# Fitting a nanobody to an acidic face of glycine cleavage system H protein

This site on glycine cleavage system H protein mixes two kinds of chemistry. Glutamates, which give up their water reluctantly, lie among phenylalanine, valine and alanine side chains, which prefer to be buried. A binder has to cover the nonpolar surface without stranding the neighbouring charges. All structures and binding outcomes described here are computed, not measured.

Target sequence: MTSVRYTKDHEYVRVEGDVAVVGISDYAQQQLGDVVFVELPEIGKVVTKGGEAAVVESVKAASEVYAPLSGEVVEVNSELEGAPGLVNEAPEGKGWFMKLKLSNPAELDELLNEHAYKDFLDTLA

Starting nanobody: QVQLVESGGGSVQAGGSLRLSCAASGVTSSIYLQGWFRQAPGKQREFVAAIKISNGRTYYADSVKGRFTITRDNAKNTMYLQMDSLKPEDTAVYYCNASGRDSSGRIQRYWGQGTQVTVSS

Modelled complex:
Amino acid sequence: MTSVRYTKDHEYVRVEGDVAVVGISDYAQQQLGDVVFVELPEIGKVVTKGGEAAVVESVKAASEVYAPLSGEVVEVNSELEGAPGLVNEAPEGKGWFMKLKLSNPAELDELLNEHAYKDFLDTLA
Amino acid sequence: QVQLVESGGGSVQAGGSLRLSCAASGVTSSIYLQGWFRQAPGKQREFVAAIKISNGRTYYADSVKGRFTITRDNAKNTMYLQMDSLKPEDTAVYYCNASGRDSSGRIQRYWGQGTQVTVSS
């Protein structure tokens, strides 16, 4: 079982081999409501931790999805083009956004583990 | 800045049709998504339809699929909503919407003033 890490901007990371799978957390999709559009990065785009990586649009709002880690986009979830509601249905599963080949794996240590993320969410209520 | 102006609203009998128009002006080259939302009295604003500017892909709320069609005329910077088989529950103020990036690269949402659609039984 791979552990999931989170940012305070509600992006998640799941490391699978030499790539990181990136999306938005269950909390984030709940706050956004029904997702109607996702703008995914181009394959080959180089992102830096905290930089703009994708856009998610919902009935309620439009939000940036920031890169949780520095790396190169090696895959995007093209199913979101035709089925953006997957972000709501399975945010941490089939609703993933992109895969990054990490340029600085040490950045993982800066992210929240699941317990710390739950504690962080409790401070927002 | 982007300005959006809706037109084409009105009153029709159930089963009828209307075509809404939304003319965009200003810095329209920054827009990546246009769409329609609606709000009935006492209800929250809800999504109706959207069109992605770069490739023309469309998305519809389940309640309007098969009855409504969103299109865009790039030459006129105008978006349309063809509404067929109208029902009383389609009665609402319809708002044209666009999403784009301002000069700082930040996402901005733009809204029209709304146009009333009334469907009588």

Residues are numbered sequentially along each chain, not by an antibody scheme.

At the start, the nanobody's CDR1 rests on target Phe37, Val55 and Glu57. CDR2 forms salt bridges with target Glu39 and Glu81, and CDR3 with Glu52, Glu57 and Glu64. Each round mutates the current lead, initially this design, and is compared with it. Mutated residues always belong to the nanobody.

## Round 1: lysine in place of Leu33, arginine in place of Lys52, alanine in place of Ile107

Leu33 in CDR1 packs against target Phe37 and Glu57. Lys52 in CDR2 lies on target Phe37 and pairs with Glu39, while Ile107 in CDR3 covers target Val55, Ser63 and Glu64.

The variant is predicted to bind more tightly and becomes the current lead. Lys33 stays on target Phe37 and forms a salt bridge with Glu57. Arg52 retains the lysine's contacts, reaches target Glu81 and hydrogen-bonds to the Val38 backbone. Ala107 still touches target Val55, and its backbone hydrogen-bonds to Glu64. Arg101 loses its salt bridge to target Glu52. Better polar pairing plausibly explains the gain, but this round cannot divide the credit.

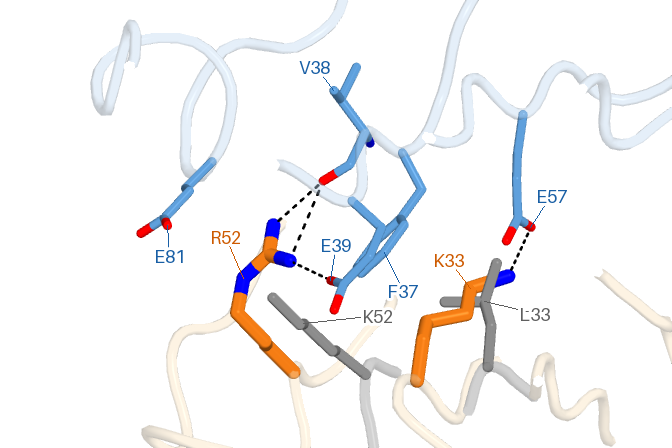
Arginine in place of Lys52 and lysine in place of Leu33 (old side chains gray, new ones orange), with target Phe37, Glu39 and Glu57 in blue. These views use one predicted model apiece and draw its polar contacts as dashes; the text goes by what most predictions agree on, which may be fewer bonds.

## Round 2: tryptophan in place of Arg52, lysine in place of Arg57, threonine in place of Ser99

Arg52 holds target Glu39 and the Val38 backbone. Arg57 in CDR2 pairs with target Glu81, and Ser99 in CDR3 hydrogen-bonds to target Glu57.

By the model, this design is far less likely to bind, and it has no reliable placement. Tryptophan cannot make the salt bridge at position 52, although the other mutations may share the blame.

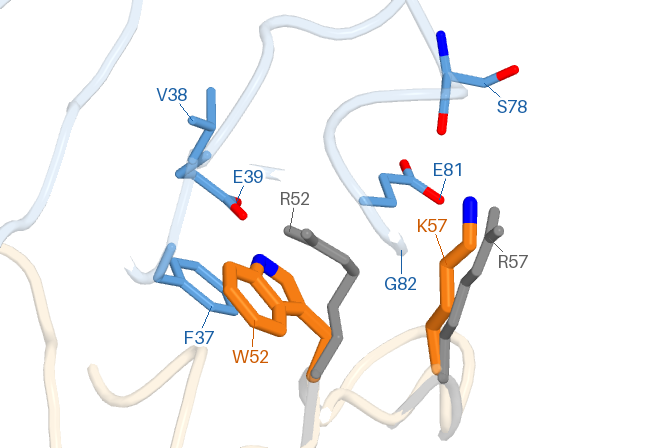
Tryptophan in place of Arg52 and lysine in place of Arg57, laid onto the lead's pose near target Glu39 and Glu81.

## Round 3: tyrosine in place of Arg106

Arg106 in CDR3 only grazes target Glu52 and Glu64.

Predicted binding is much weaker, with no trustworthy arrangement of the complex. Such faint contacts do not explain the loss; the ring might disturb the loop's shape.

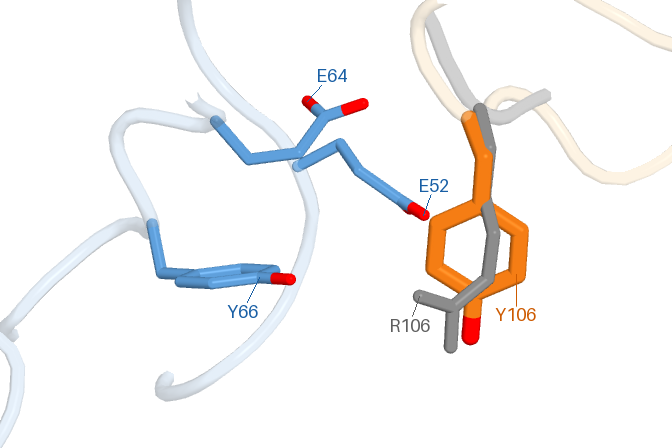
Tyrosine in place of Arg106, overlaid on the lead's pose beside target Glu52, Glu64 and Tyr66.

## Round 4: tyrosine in place of Arg109

Arg109 in CDR3 pairs with target Glu57, hydrogen-bonds to the backbone of Ser58 and Ala61, and packs against Ala61 and Ala62.

The variant is far less likely to bind, by the model, which cannot dock it with confidence. A guanidinium group offers charge and hydrogen bonds in several directions, a combination that tyrosine probably cannot replace.

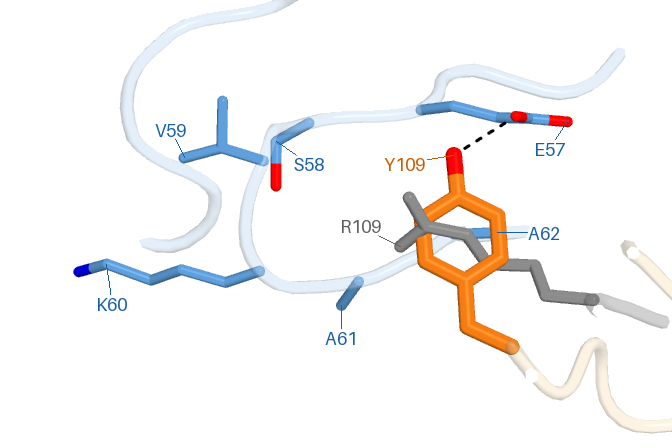
Tyrosine in place of Arg109, with the target stretch from Glu57 to Ala62.

## Round 5: histidine in place of Ser99

The small hydroxyl of Ser99 hydrogen-bonds to target Glu57.

With histidine, the nanobody is predicted to bind much more weakly, and its position is uncertain. Imidazole can also donate a hydrogen bond, so size or geometry is the likelier problem: Tyr32, Lys33 and Arg109 already surround this glutamate.

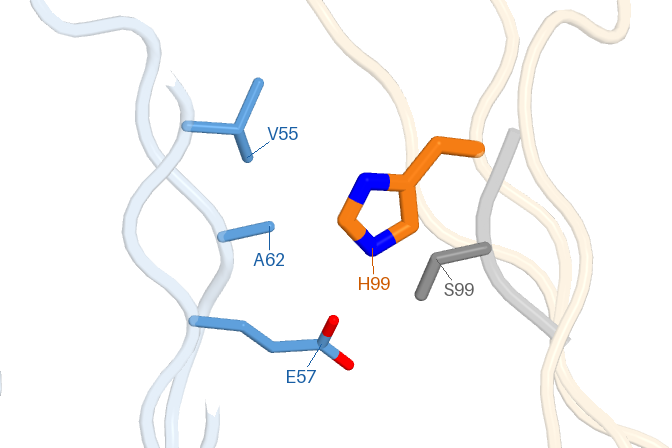
Histidine in place of Ser99, near target Val55, Glu57 and Ala62.

## Round 6: leucine in place of Lys33

This mutation restores the starting residue, removing a lysine that lies on target Phe37 and pairs with Glu57.

The model finds binding far less likely and settles on no clear pose. Lys33 therefore matters in its own right in this lead. Leucine could cover the aromatic ring, but presumably shields the carboxylate from water without offering a countercharge.

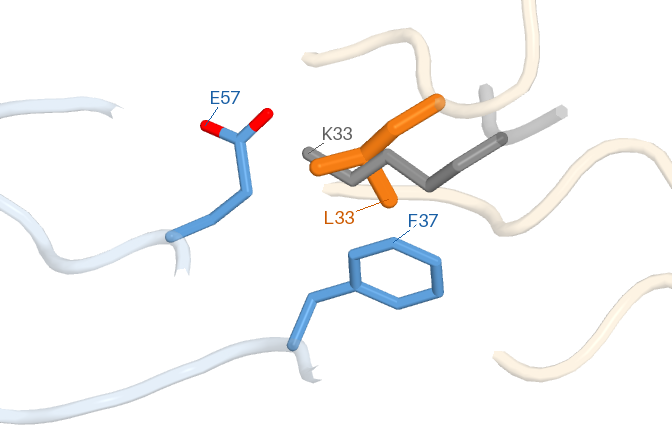
Leucine in place of Lys33, beside target Phe37 and Glu57.

## Round 7: glutamate in place of Lys33, valine in place of Ser99, arginine in place of Gly105

Lys33 and Ser99 both engage target Glu57. Gly105 in CDR3 brushes target Glu52 and Glu64.

Together the mutations give much weaker predicted binding and no dependable complex. Target Glu57 would face a like charge and lose a hydroxyl partner, which could be reason enough. The effect of Arg105 cannot be separated out.

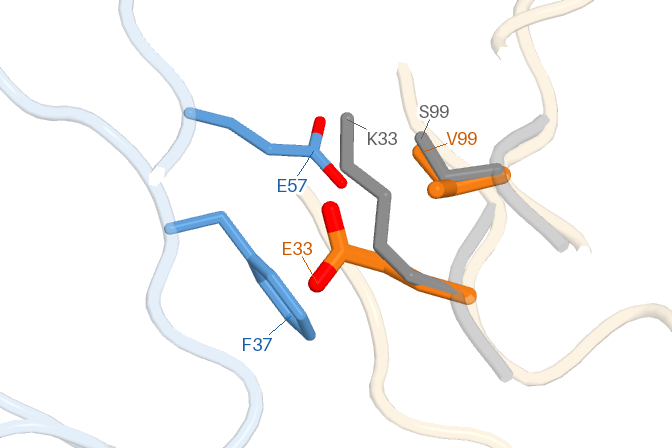
Glutamate in place of Lys33 and valine in place of Ser99, set onto the lead's pose by target Phe37 and Glu57.

## Round 8: tyrosine in place of Gly105

Gly105 has no side chain and makes only marginal contact with target Glu52 and Glu64.

This variant is far less likely to bind, by the model, and its orientation is unresolved. The contacts offer no explanation. Glycine permits backbone angles that other residues resist, and CDR3 may need that freedom.

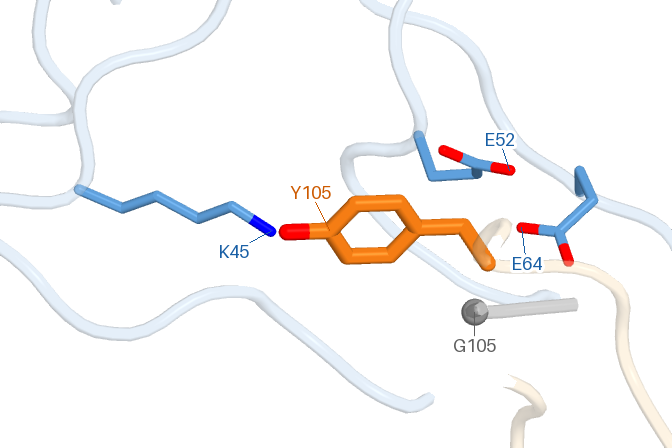
Tyrosine in place of Gly105, superimposed on the lead's pose near target Lys45, Glu52 and Glu64.

## Round 9: glycine in place of Tyr32

Tyr32 in CDR1 packs against target Phe37, Glu39 and Val55 and hydrogen-bonds to Glu57.

Predicted binding weakens sharply, leaving no convincing pose. Glycine removes both ring and hydroxyl, probably opening a gap over the nonpolar patch and loosening the loop.

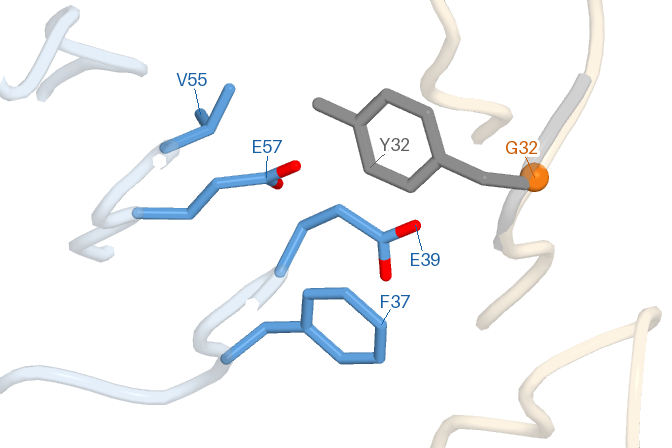
Glycine in place of Tyr32, facing target Phe37, Glu39, Val55 and Glu57.

## Round 10: valine in place of Tyr59

Tyr59 in CDR2 spreads across target Val36, Gly82 and Pro84.

The valine variant is more likely to bind, by the model, and takes over as the current lead. The new residue packs against target Pro84, and the nanobody's Arg57 gains a hydrogen bond to the target Ser78 backbone. A compact nonpolar group may let CDR2 settle more comfortably, even though it covers less surface.

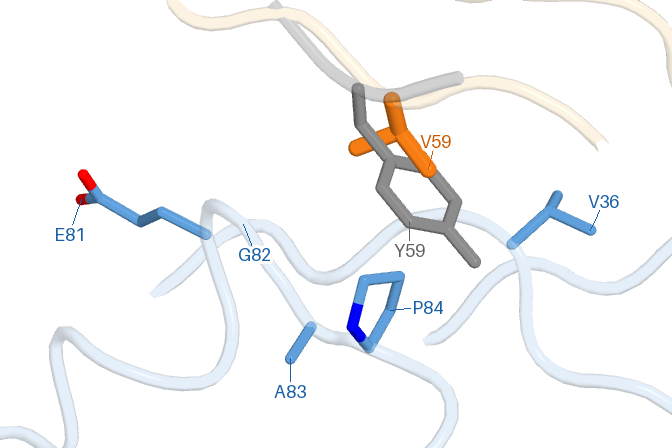
Valine in place of Tyr59, near target Val36, Gly82 and Pro84.

## Round 11: isoleucine in place of Arg57

Arg57 packs against target Glu81, forms a salt bridge with it, and hydrogen-bonds to the Ser78 backbone.

The mutant is predicted to bind more tightly, so Ile57 is carried forward in the current lead. It retains only the packing on target Glu81, and the contacts alone do not explain the gain. A salt bridge near solvent may barely repay the cost of desolvating and immobilizing an arginine, while isoleucine has less freedom to lose.

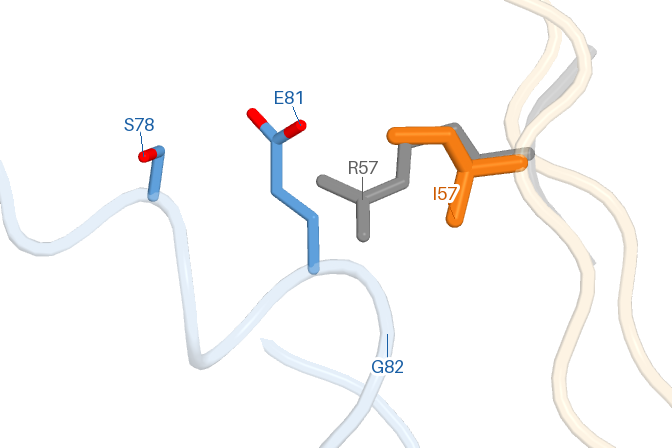
Isoleucine in place of Arg57, beside target Ser78, Glu81 and Gly82.

## Round 12: glutamate in place of Arg101

Arg101 in CDR3 forms a salt bridge with target Glu64.

Reversing the charge makes binding far less likely in the model, and no firm pose emerges. The new carboxylate would lose that attraction and probably be repelled by target Glu64 and nearby Glu52.

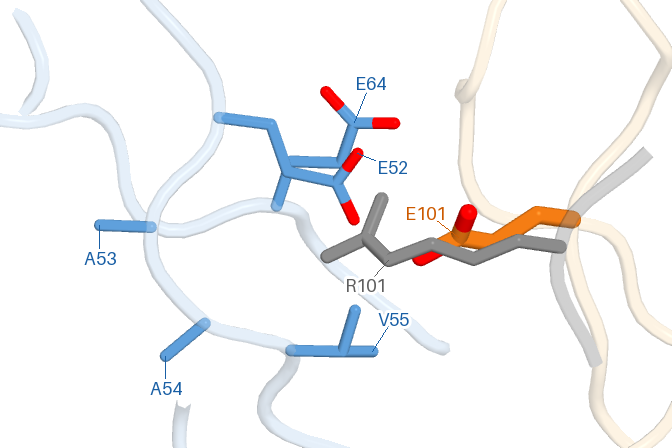
Glutamate in place of Arg101, near target Glu52, Val55 and Glu64.

## Round 13: phenylalanine in place of Arg101, isoleucine in place of Arg106, histidine in place of Arg109

Arg101 pairs with target Glu64, Arg106 skims Glu52 and Glu64, and Arg109 grips Glu57 and the adjoining backbone.

The design is predicted to bind far more weakly and cannot be positioned reliably. CDR3 gives up much of its positive charge opposite an acidic surface, a likely cause, though no single mutation can be blamed.

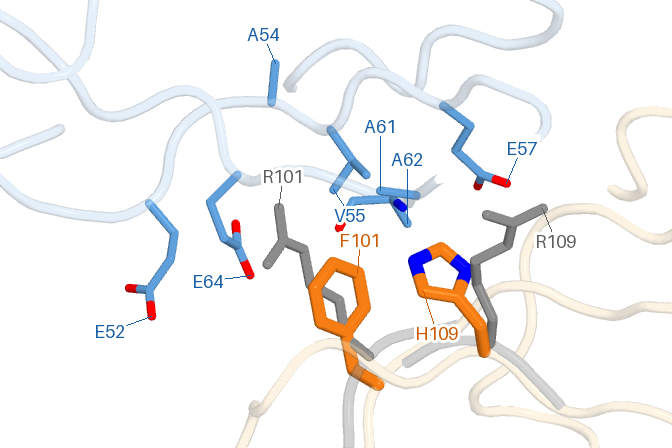
Histidine in place of Arg109 and phenylalanine in place of Arg101, laid over the lead's pose near target Glu57 and Glu64.

## Round 14: arginine in place of Lys33, valine in place of Thr58, serine in place of Arg106

Lys33 contacts target Phe37 and Glu57. Thr58 in CDR2 lightly touches target Gly82, and Arg106 sits at the fringe by Glu52 and Glu64.

Predicted binding is essentially unchanged, and the current lead stays. Arg33 preserves the packing and salt bridge, Val58 makes no lasting contact, and Ser106 remains peripheral. Hydrogen bonds from Tyr32 to target Glu57 and from Arg109 to the target Ala61 backbone disappear. Unless opposing effects cancel, position 33 accepts either cation, and position 106 needs no charge.

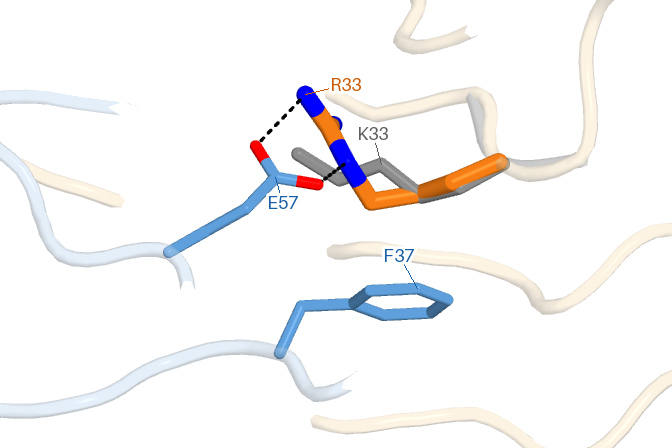
Arginine in place of Lys33, with target Phe37 and Glu57.

## Round 15: leucine in place of Ser99, glutamate in place of Arg101, tyrosine in place of Arg106

These CDR3 positions supply, respectively, a hydrogen bond to target Glu57, a salt bridge to Glu64, and a glancing contact with Glu52 and Glu64.

By the model, the combination is much less likely to bind, with no credible docking arrangement. Glu101 and Tyr106 were each damaging alone, so little can be inferred about Leu99.

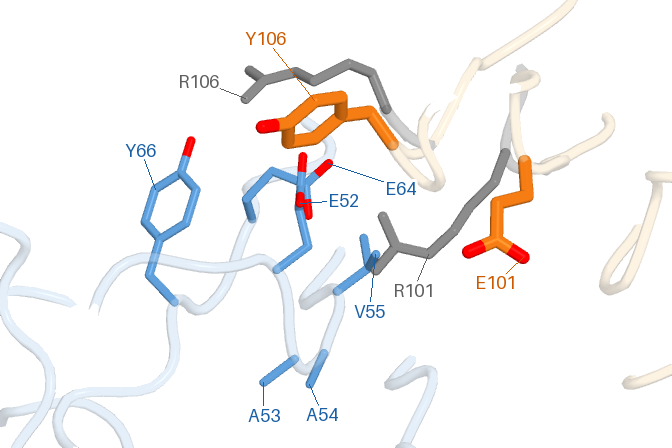
Tyrosine in place of Arg106 and glutamate in place of Arg101, mapped onto the lead's pose near target Glu52, Glu64 and Tyr66.

## Round 16: asparagine in place of Arg101

A short, neutral amide replaces the side chain that pairs with target Glu64.

Much weaker binding is predicted, and the pose is indeterminate. Since asparagine brings no negative charge, avoiding repulsion is apparently not enough. The position seems to need arginine's charge, its reach, or both.

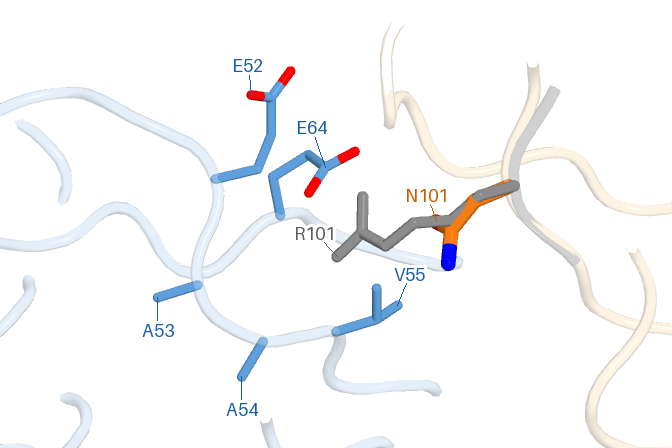
Asparagine in place of Arg101, overlaid on the lead's pose by target Glu52, Val55 and Glu64.

## Round 17: tryptophan in place of Gly105

Gly105 lies at the margin of the interface, close to target Glu52 and Glu64.

The nanobody is predicted to bind far more weakly. Trp105 merely brushes target Lys45 and Glu52, gaining little from its large ring. As with tyrosine, strain in the loop is a possible cause that the contacts cannot confirm.

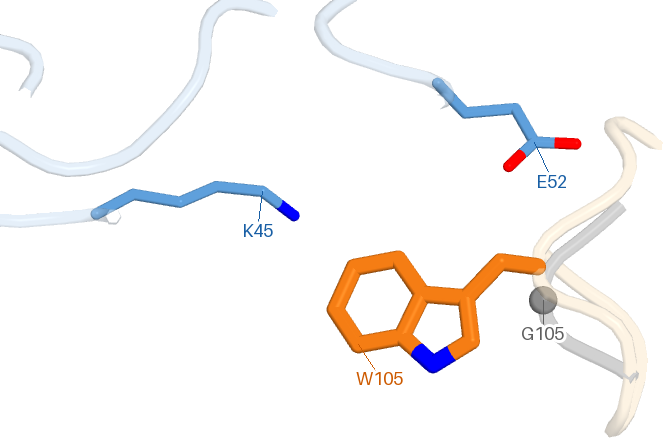
Tryptophan in place of Gly105, near target Lys45 and Glu52.

## Round 18: leucine in place of Tyr32, proline in place of Arg52, serine in place of Val59

Tyr32 covers target Phe37 and Glu39 and hydrogen-bonds to Glu57. Arg52 engages target Phe37, Val38, Glu39 and Glu81. The nanobody's Val59 rests on target Gly82 and Pro84.

The model rates binding as far less likely. Leu32 packs on target Phe37, Glu39 and Val55, Pro52 keeps only Phe37, and Ser59 scarcely reaches Val36. Ala107 packs more broadly, but Arg109 loses its hydrogen bonds to the target backbone. The remaining packing seems unable to compensate for the lost polar bonds.

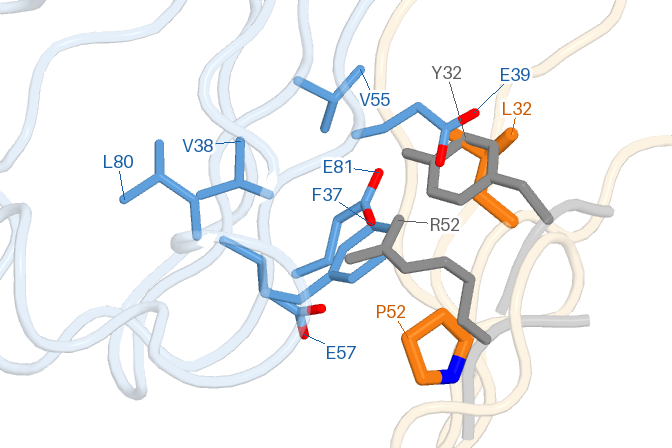
Leucine in place of Tyr32 and proline in place of Arg52, among target Phe37, Glu39 and Glu57.

## The resulting design

The best design is the lead from round 11, carrying Lys33, Arg52, Ile57, Val59 and Ala107. It is predicted to bind far more tightly than the starting nanobody, and its interface is modelled with confidence.

Final sequence: QVQLVESGGGSVQAGGSLRLSCAASGVTSSIYKQGWFRQAPGKQREFVAAIRISNGITVYADSVKGRFTITRDNAKNTMYLQMDSLKPEDTAVYYCNASGRDSSGRAQRYWGQGTQVTVSS

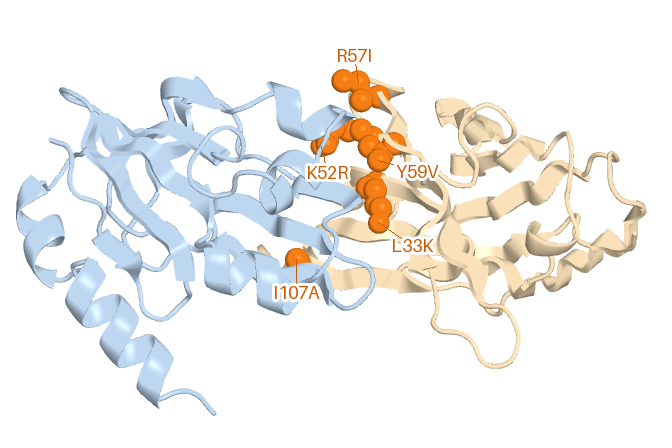
The final complex, with the target pale blue, the nanobody pale orange, and side chains that differ from the start as orange spheres.

## What this target asks of a binder

The predictions favor a polar network around target Glu57, next to a well-covered Phe37. On the nanobody, that means tyrosine at 32, lysine or arginine at 33, a small hydroxyl at 99, and arginine at 109 reaching the target backbone. Arg101 supplies the countercharge for target Glu64. Arg52 does the same for Glu39, although it was never tested alone.

Toward target Glu81 and Pro84, the predictions favor branched nonpolar residues, isoleucine at 57 and valine at 59, so not every glutamate needs a salt bridge. Framework Phe37 and Phe47, never varied, pack on target Val59 and Val36, respectively, and Ala107 suffices against target Val55.

The predictions disfavor acidic or neutral replacements for the cations at 33, 101 and 109, added bulk at 99, and aromatic rings at 105 and 106, even though those loop positions hardly contact the target.